Client: One phenylalanine stands out at this site, in a loop just past a helix. The target is a transcriptional regulator from Snodgrassella, possibly a single domain of it, and the binder is a nanobody.

Target sequence: MNIYIQKAIKKVGSQAKLARKLKISKGAVSSWLRGINNVPPKKALEIEKLTNISAISIVFPDRENKNDNPSKPDFE

Starting nanobody: QVQLQESGGGLVQPGGSLRLSCIASGRASSIEVVGWFRQVPGKERTFVSGIISDTGSAYYVNSVKGRFTISRDRAKNTVYLQMNSLKPEDTAVYYCAAQGADSSYRYWGQGTQVTVSS

Co-folded model of the target and the binder:
């Protein structure tokens, strides 16, 4: 879960309100919240303007997803 | 697409310094954000620091604030992480990651080992 999207939703009032302010679908906001899709950097900057939540925290929310490369180093 | 290569890792004593480099190639001009992550074996990869190209805004997790500095050299398509006052807790594999206009993908480097040990 992207906790910074959760905070943004709480500040704006709802997923639907955030989606309207960003001119995107509620589904797109839900996918960001659940960590299914990455938040585009331009949208993260728009959210920062609306909420004062750091755009770089929104793009990189401290959660780890398995990346497209190997999921762990092969040194053991 | 984009390829990322980390370098600058190594073995250092507590209190020491290292500078990591993340060199981007391919469609590197499309990169809008770069971040550094680190991973200890058996744990999830965690965010360390990041920089947004449009604003130059930098962010650090609290555990590295005042010790680490992220910077970018646009001419070389390179992002640096200057790591000062290193602690054993900083021991990890460090990865750079980049995200561009196509947010469907996040590009990752192969990682560089940083070991802080007395």
């Amino acid at each position: 879960m992207n906790i910074y999207i959760q905070k943004a939703i709480k500040k704006v009032g709802s997923q639907a309100k955030l989606a309207r302010k960003l001119k995107i679908s509620k589904g797109a906001v839900s996918s960001w919240l659940r960590g299914i899709n990455n938040v585009p950097p331009k949208k993260a900057l728009e959210i920062e303007k609306l909420t004062n939540i750091s755009a770089i925290s929104i793009v990189f929310p401290d959660r780890e997803n398995k990346n497209d490369n190997p999921s762990k180093p092969d040194f053991e | 697409q984009v390829q990322l290569q980390e370098s600058g890792g190594g073995l250092v004593q507590p209190g020491g310094s290292l500078r990591l480099s993340c060199i981007a190639s391919g469609r590197a001009s499309s990169i809008e954000v770069v971040g550094w992550f680190r991973q200890v074996p058996g744990k999830e990869r965690t965010f360390v620091s990041g920089i947004i190209s449009d604003t130059g805004s930098a962010y650090y997790v609290n555990s590295v604030k005042g010790r680490f500095t992220i910077s970018r050299d646009r001419a070389k398509n390179t992002v640096y992480l200057q790591m000062n006052s290193l602690k054993p807790e900083d021991t990890a594999v460090y990865y750079c990651a980049a995200q561009g206009a196509d947010s469907s993908y996040r590009y990752w480097g192969q990682g560089t080992q940083v070991t802080v040990s007395s």

How do they meet?

Consultant: That phenylalanine is the target's F60, numbering each chain sequentially rather than by an antibody scheme. The binder's V33, F37, F47 and R106 surround it, while its CDR2 covers the target's I56 and L45. All structures and outcomes here are predictions from a model, with no experiment behind them.

Client: The first round makes two replacements in CDR3, A97T and A101L. What happens?

Consultant: The pair is predicted to bind far more tightly and becomes the parent sequence, the best design to date, on which the next round builds. T97 rests against the target's F60, which alanine only grazed. Position 101 had no stable contact, but in the shifted complex L101 lies against the target's P41 and K42 and forms a backbone-to-backbone hydrogen bond with K42. Neither replacement can take sole credit.

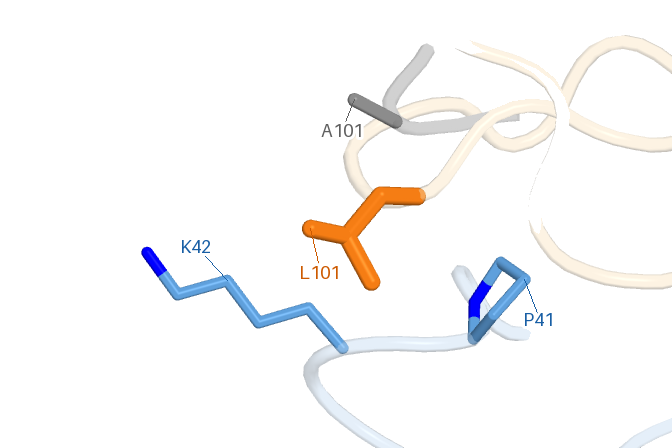
A101L beside the target's P41 and K42, with the old binder laid onto the new pose, the old side chain gray, the new one orange and target residues blue. These views use one predicted model apiece and draw its polar contacts as dashes; the text follows the consensus of the predictions, so the two can differ.

Client: What about G35T in CDR1 with I51Y in CDR2?

Consultant: Predicted binding is much weaker, so both are dropped. The binder's G35 lay at the edge of the target's F60, and its I51 just brushed the target's I56. Added bulk could crowd either spot, but the variant has no reliable modelled arrangement to inspect.

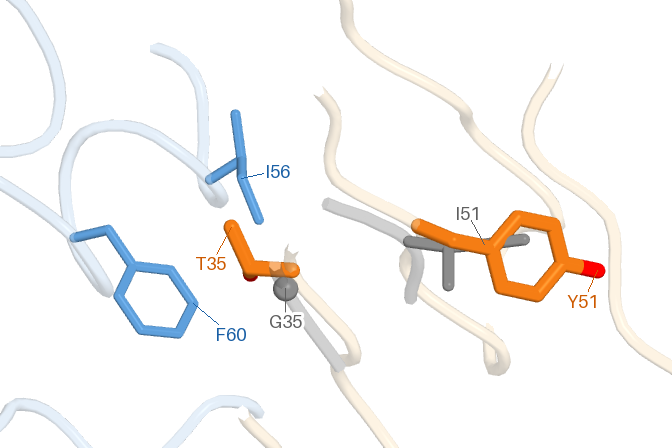
G35T and I51Y, with the target's I56 and F60.

Client: And G35L alone?

Consultant: It too is predicted to bind far more weakly, with no dependable placement on the target. Glycine has no side chain, so it may leave room that the target's F60 or the binder's own fold needs.

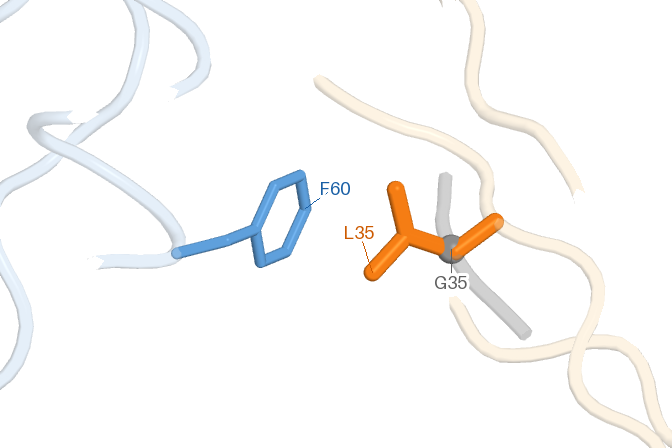
G35L near the target's F60.

Client: How does A58T in CDR2 fare?

Consultant: Tighter binding is predicted, and it enters the parent sequence. Neither alanine nor threonine here holds a steady contact with the target, so the effect is presumably indirect. The binder repositions and its framework engages the target's E64, through a salt bridge from R38, a hydrogen bond from S63 and packing from T46.

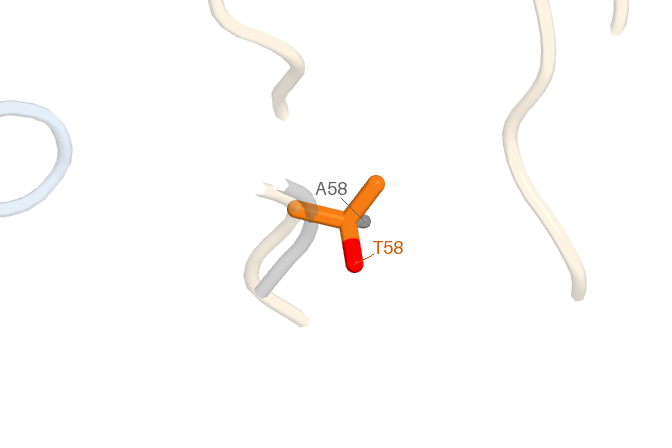
A58T, with no target residue close enough to draw.

Client: Next come S30D in CDR1 and I52L in CDR2.

Consultant: Together they are expected to bind more tightly, and both are kept. Binder position 30 stays clear of the target. L52 retains isoleucine's contacts with the target's L45 and I56 and adds A55. Leucine branches farther from the backbone, which may suit this nonpolar patch, though its share is not isolated.

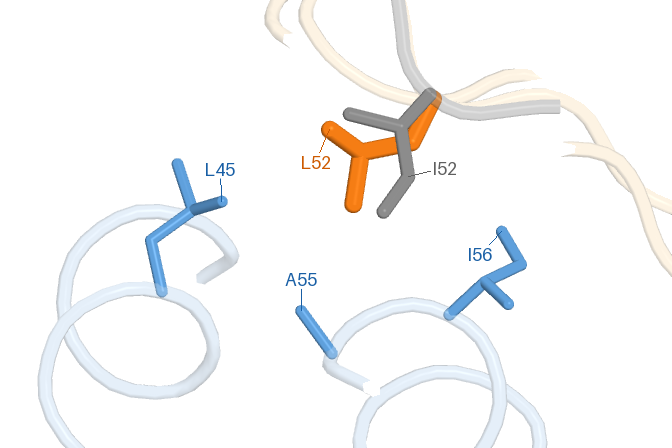
I52L with the target's L45, A55 and I56.

Client: What do L101A and R106Y do in CDR3?

Consultant: They are predicted to weaken binding greatly, and the parent sequence stands. A101 keeps the backbone bond to the target's K42 but loses the packing against P41 and K42. Y106, like arginine, touches the target's N38 and F60 and hydrogen-bonds to its V59 backbone. The binder shifts, and its V61 and S63 release the target's E64. This round cannot say which replacement is responsible.

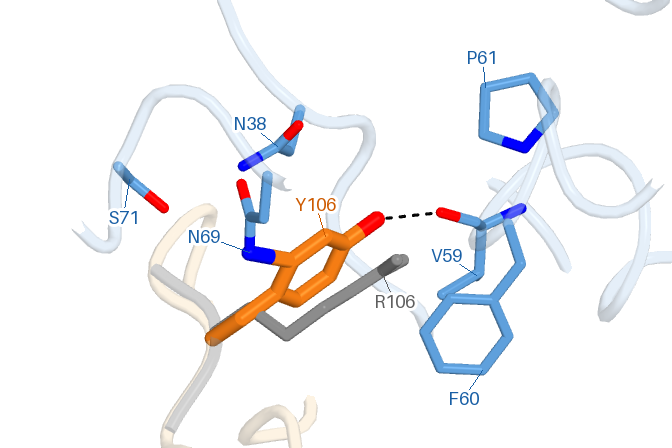
R106Y with the target's N38, V59, F60, P61, N69 and S71, the old binder laid onto the new pose.

Client: Suppose D54S in CDR2 is combined with T97A and G100A in CDR3.

Consultant: That variant is predicted to bind more tightly, and all three carry forward. S54 hardly reaches the target's L45, where aspartate made contact, A97 withdraws from its F60, and A100 skims its P41 as glycine did. Elsewhere, the binder's T46 gains the target's R63 and E64, and its F47 gains I56. Removing a charge beside leucine may help, but the contributions cannot be separated. T97 is evidently dispensable here.

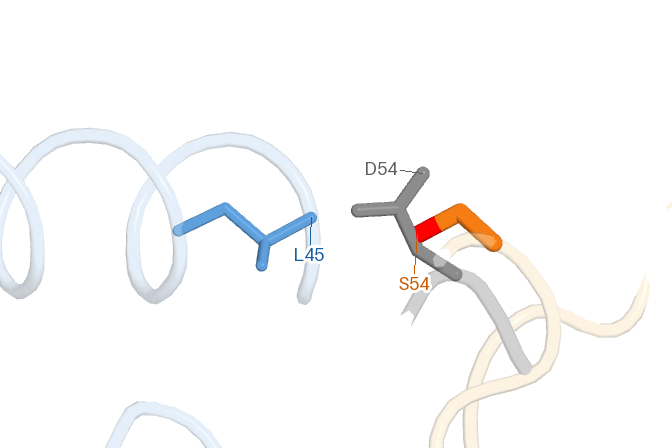
D54S beside the target's L45.

Client: What does L101A do by itself?

Consultant: Predicted binding is essentially unchanged, so leucine stays. Alanine loses the packing against the target's K42 but keeps the backbone bond, and the binder's D102 gains a salt bridge to that lysine. This points to R106Y as the likelier cause of the earlier loss, although the parent sequence has changed since.

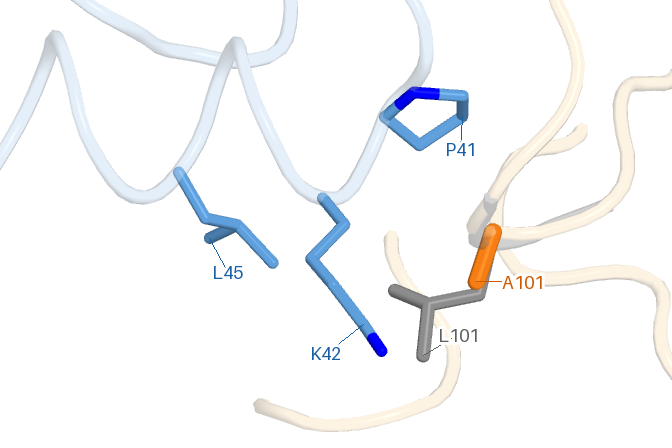
L101A with the target's P41, K42 and L45.

Client: Now E32R, L52W and S104R, one in each CDR?

Consultant: Much weaker binding is predicted, and none is kept. R32 largely leaves the target's P41, which glutamate lay against. W52 spreads from the target's I56 onto P41, L45, A55 and V59, while R104 keeps the backbone bond to the target's N38 and adds a hydrogen bond to N37. But the binder moves, losing its R38 salt bridge and its F47 backbone bond to the target's D62. New local contacts may come at the expense of the overall fit.

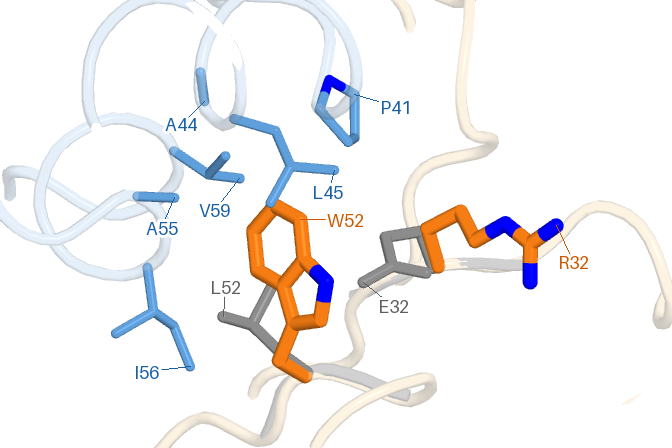
L52W and E32R with the target's P41, A44, L45, A55, I56 and V59, the old binder laid onto the new pose.

Client: How does G35L behave in the current parent sequence?

Consultant: Again it is predicted to bind far more weakly and is set aside. Leucine makes only glancing contact with the target's I56, V59 and F60, while the binder's R38 and T46 lose the target's E64. The bulk seems to disturb the framework's seating.

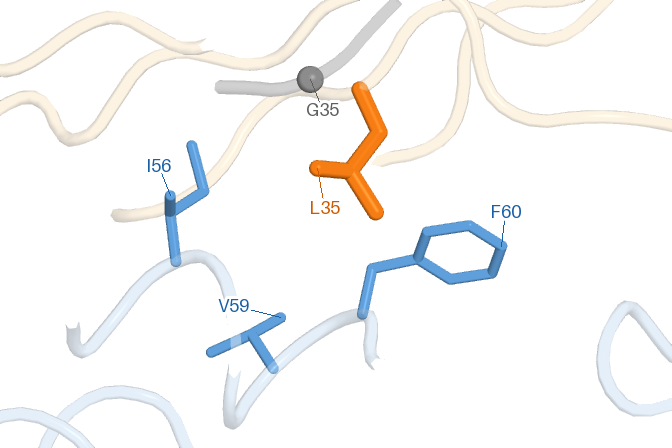
G35L with the target's I56, V59 and F60.

Client: And S53L in CDR2?

Consultant: It makes no real difference to predicted binding, so serine remains. Neither side chain steadily meets the target, leaving the extra nonpolar surface little to bury.

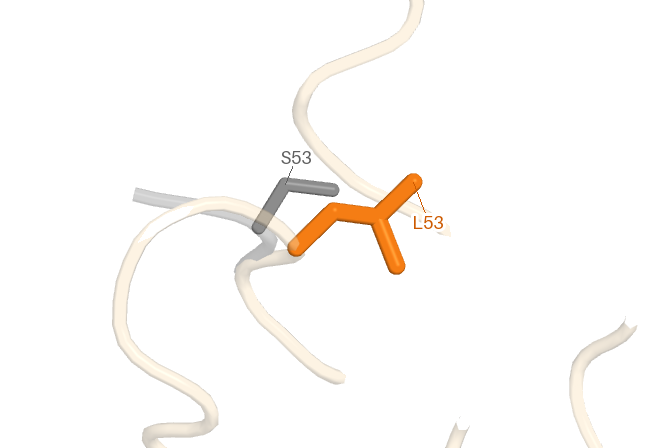
S53L, with no target residue near enough to show.

Client: What about L101I?

Consultant: The isomer is expected to bind about as tightly and is not adopted. Both residues lie against the target's K42 and make the same backbone bond. Together with the alanine result, that suggests the main chain matters more here than side-chain shape.

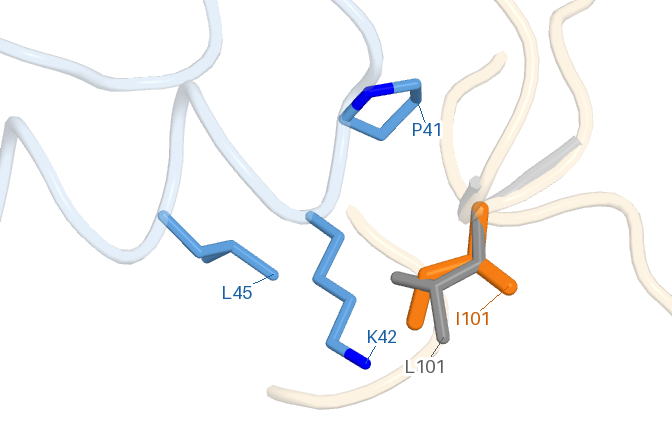
L101I with the target's P41, K42 and L45.

Client: Another round pairs Y59L in CDR2 with S103M in CDR3.

Consultant: Predicted binding holds level, and the parent sequence is unchanged. The binder's L59 keeps tyrosine's contact with the target's I56 and trades the target's S54 for S57. M103, like serine, only skirts the target's P40 and P41. A nonaromatic, nonpolar side chain seems adequate for covering I56.

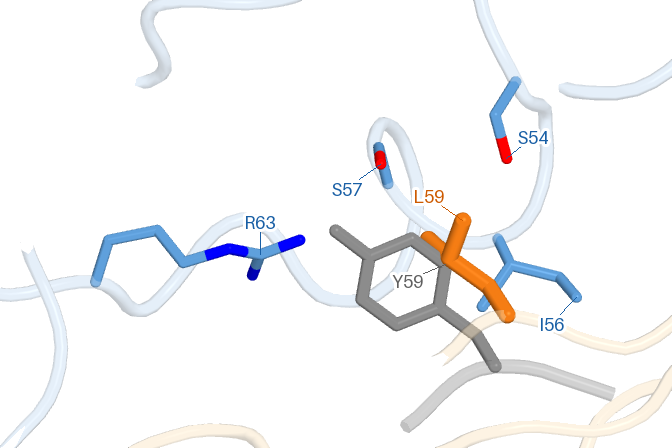
Y59L with the target's S54, I56, S57 and R63.

Client: What if G35L comes with Y59N?

Consultant: That combination is predicted to bind much more weakly and is discarded. L35 now presses against the target's F60, but the binder's V33 loses that ring and its R38 loses the salt bridge. N59 keeps the target's I56 and exchanges the target's S54 for R63. G35L alone is already costly, so asparagine's effect is unknown.

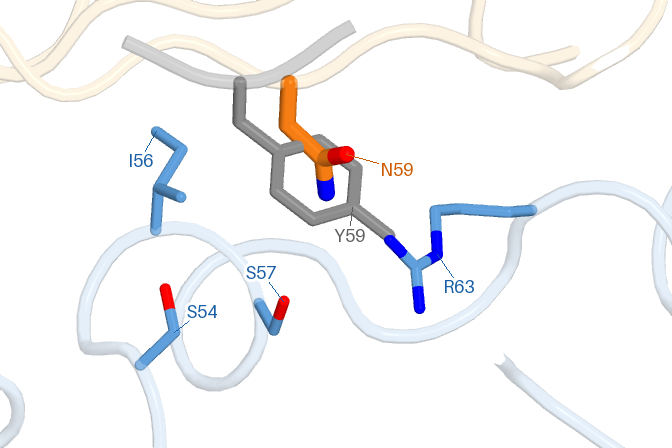
Y59N with the target's S54, I56, S57 and R63.

Client: And a charged side chain, G35R?

Consultant: The prediction is far weaker binding, so glycine stays. Arginine reaches the target's F60 and hydrogen-bonds to its V59 backbone, yet the binder is displaced, pulling its F37 off F60 and breaking its R38 salt bridge. Every larger residue tried here accompanies a loss, which suggests a lack of space.

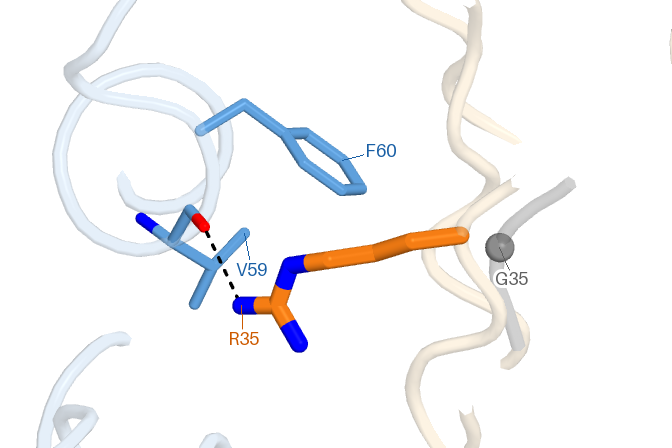
G35R with the target's V59 and F60.

Client: How about V33R in CDR1 with L101E in CDR3?

Consultant: These are predicted to bind much more weakly, and neither is retained. The binder's V33 sat between the target's P41 and F60, and its L101 against K42. Burying arginine between two nonpolar rings could be costly, but with no trustworthy structure and two replacements, that is conjecture.

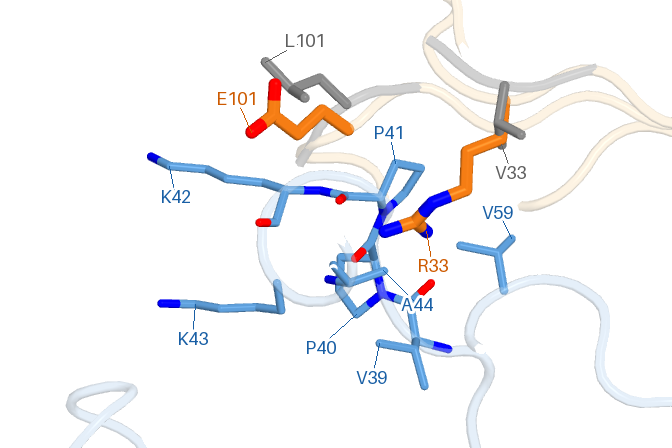
V33R and L101E with the target's V39, P40, P41, K42, K43, A44 and V59, the variant laid onto the earlier design's pose.

Client: What does R106F do?

Consultant: It is expected to weaken binding sharply, so arginine remains. Phenylalanine still touches the target's N38 and F60 but cannot supply arginine's hydrogen bonds to N38 and the V59 backbone. The binder also shifts, and its R38 and T46 lose the target's E64. Tyrosine kept the V59 bond and still accompanied a large loss, so arginine's reach, flexibility or charge may matter too.

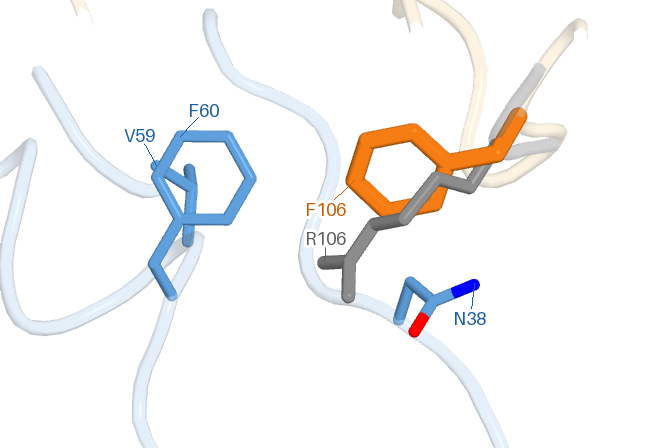
R106F with the target's N38, V59 and F60.

Client: And V34E in CDR1?

Consultant: Predicted binding is about the same, and valine is kept. Both residues are only marginally in touch with the target's F60, so the charge probably stays out of the interface.

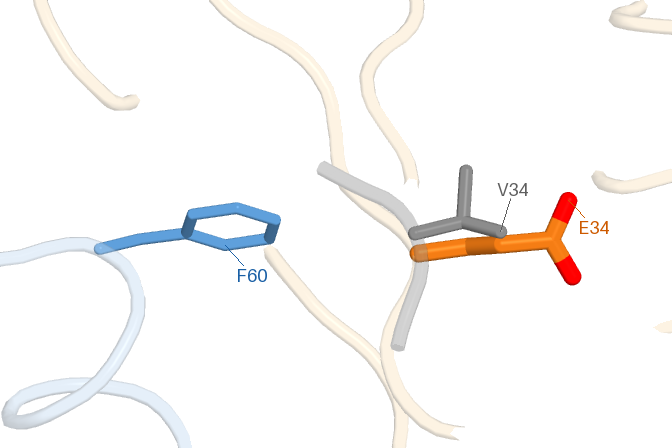
V34E near the target's F60.

Client: Which design comes out best overall?

Consultant: The parent sequence from round seven, carrying S30D, I52L, D54S, A58T, G100A and A101L. It is predicted to bind far more tightly than the starting nanobody, with a confidently modelled interface.

Final sequence: QVQLQESGGGLVQPGGSLRLSCIASGRASDIEVVGWFRQVPGKERTFVSGILSSTGSTYYVNSVKGRFTISRDRAKNTVYLQMNSLKPEDTAVYYCAAQALDSSYRYWGQGTQVTVSS

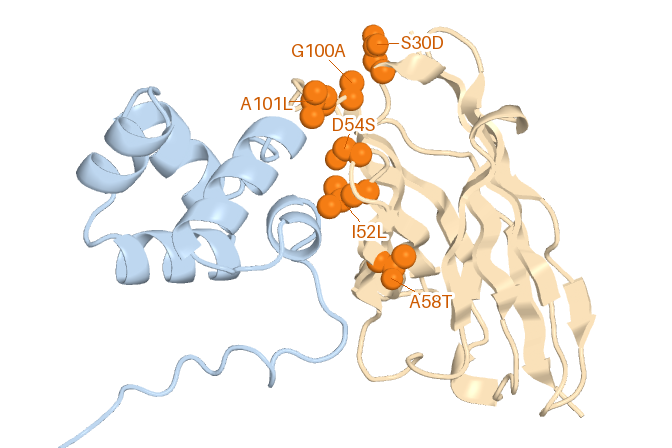
The whole final complex, with the target pale blue, the binder pale orange and side chains that differ from the start as orange spheres.

Client: What does this target want from a binder?

Consultant: The predictions favor nonpolar cover for the target's F60, P41 and I56. The binder's V33, F37 and F47 enclose F60, with glycine at 35 apparently leaving room. Its E32, V33 and Q99 meet P41, while F47, L52 and Y59 cover I56, with leucine seemingly acceptable at 59.

Around that core they favor polar anchors. The binder's R106 bonds to the target's N38 and V59, and its Q99, L101 and S104 bond to the target's V39, K42 and N38, respectively. Position 101 accepts alanine, leucine or isoleucine. In the framework, the binder's R38, T46 and S63 hold the target's E64, and its F47 backbone pairs with the target's D62.

They disfavor bulk at binder position 35 and aromatic replacements at 106. Arginine at 33 and tryptophan at 52 are suspect, though each appears only alongside other replacements. Above all, they disfavor gaining a local contact while loosening the framework's hold on the target's E64, a loss shared by many of the variants predicted to bind more weakly.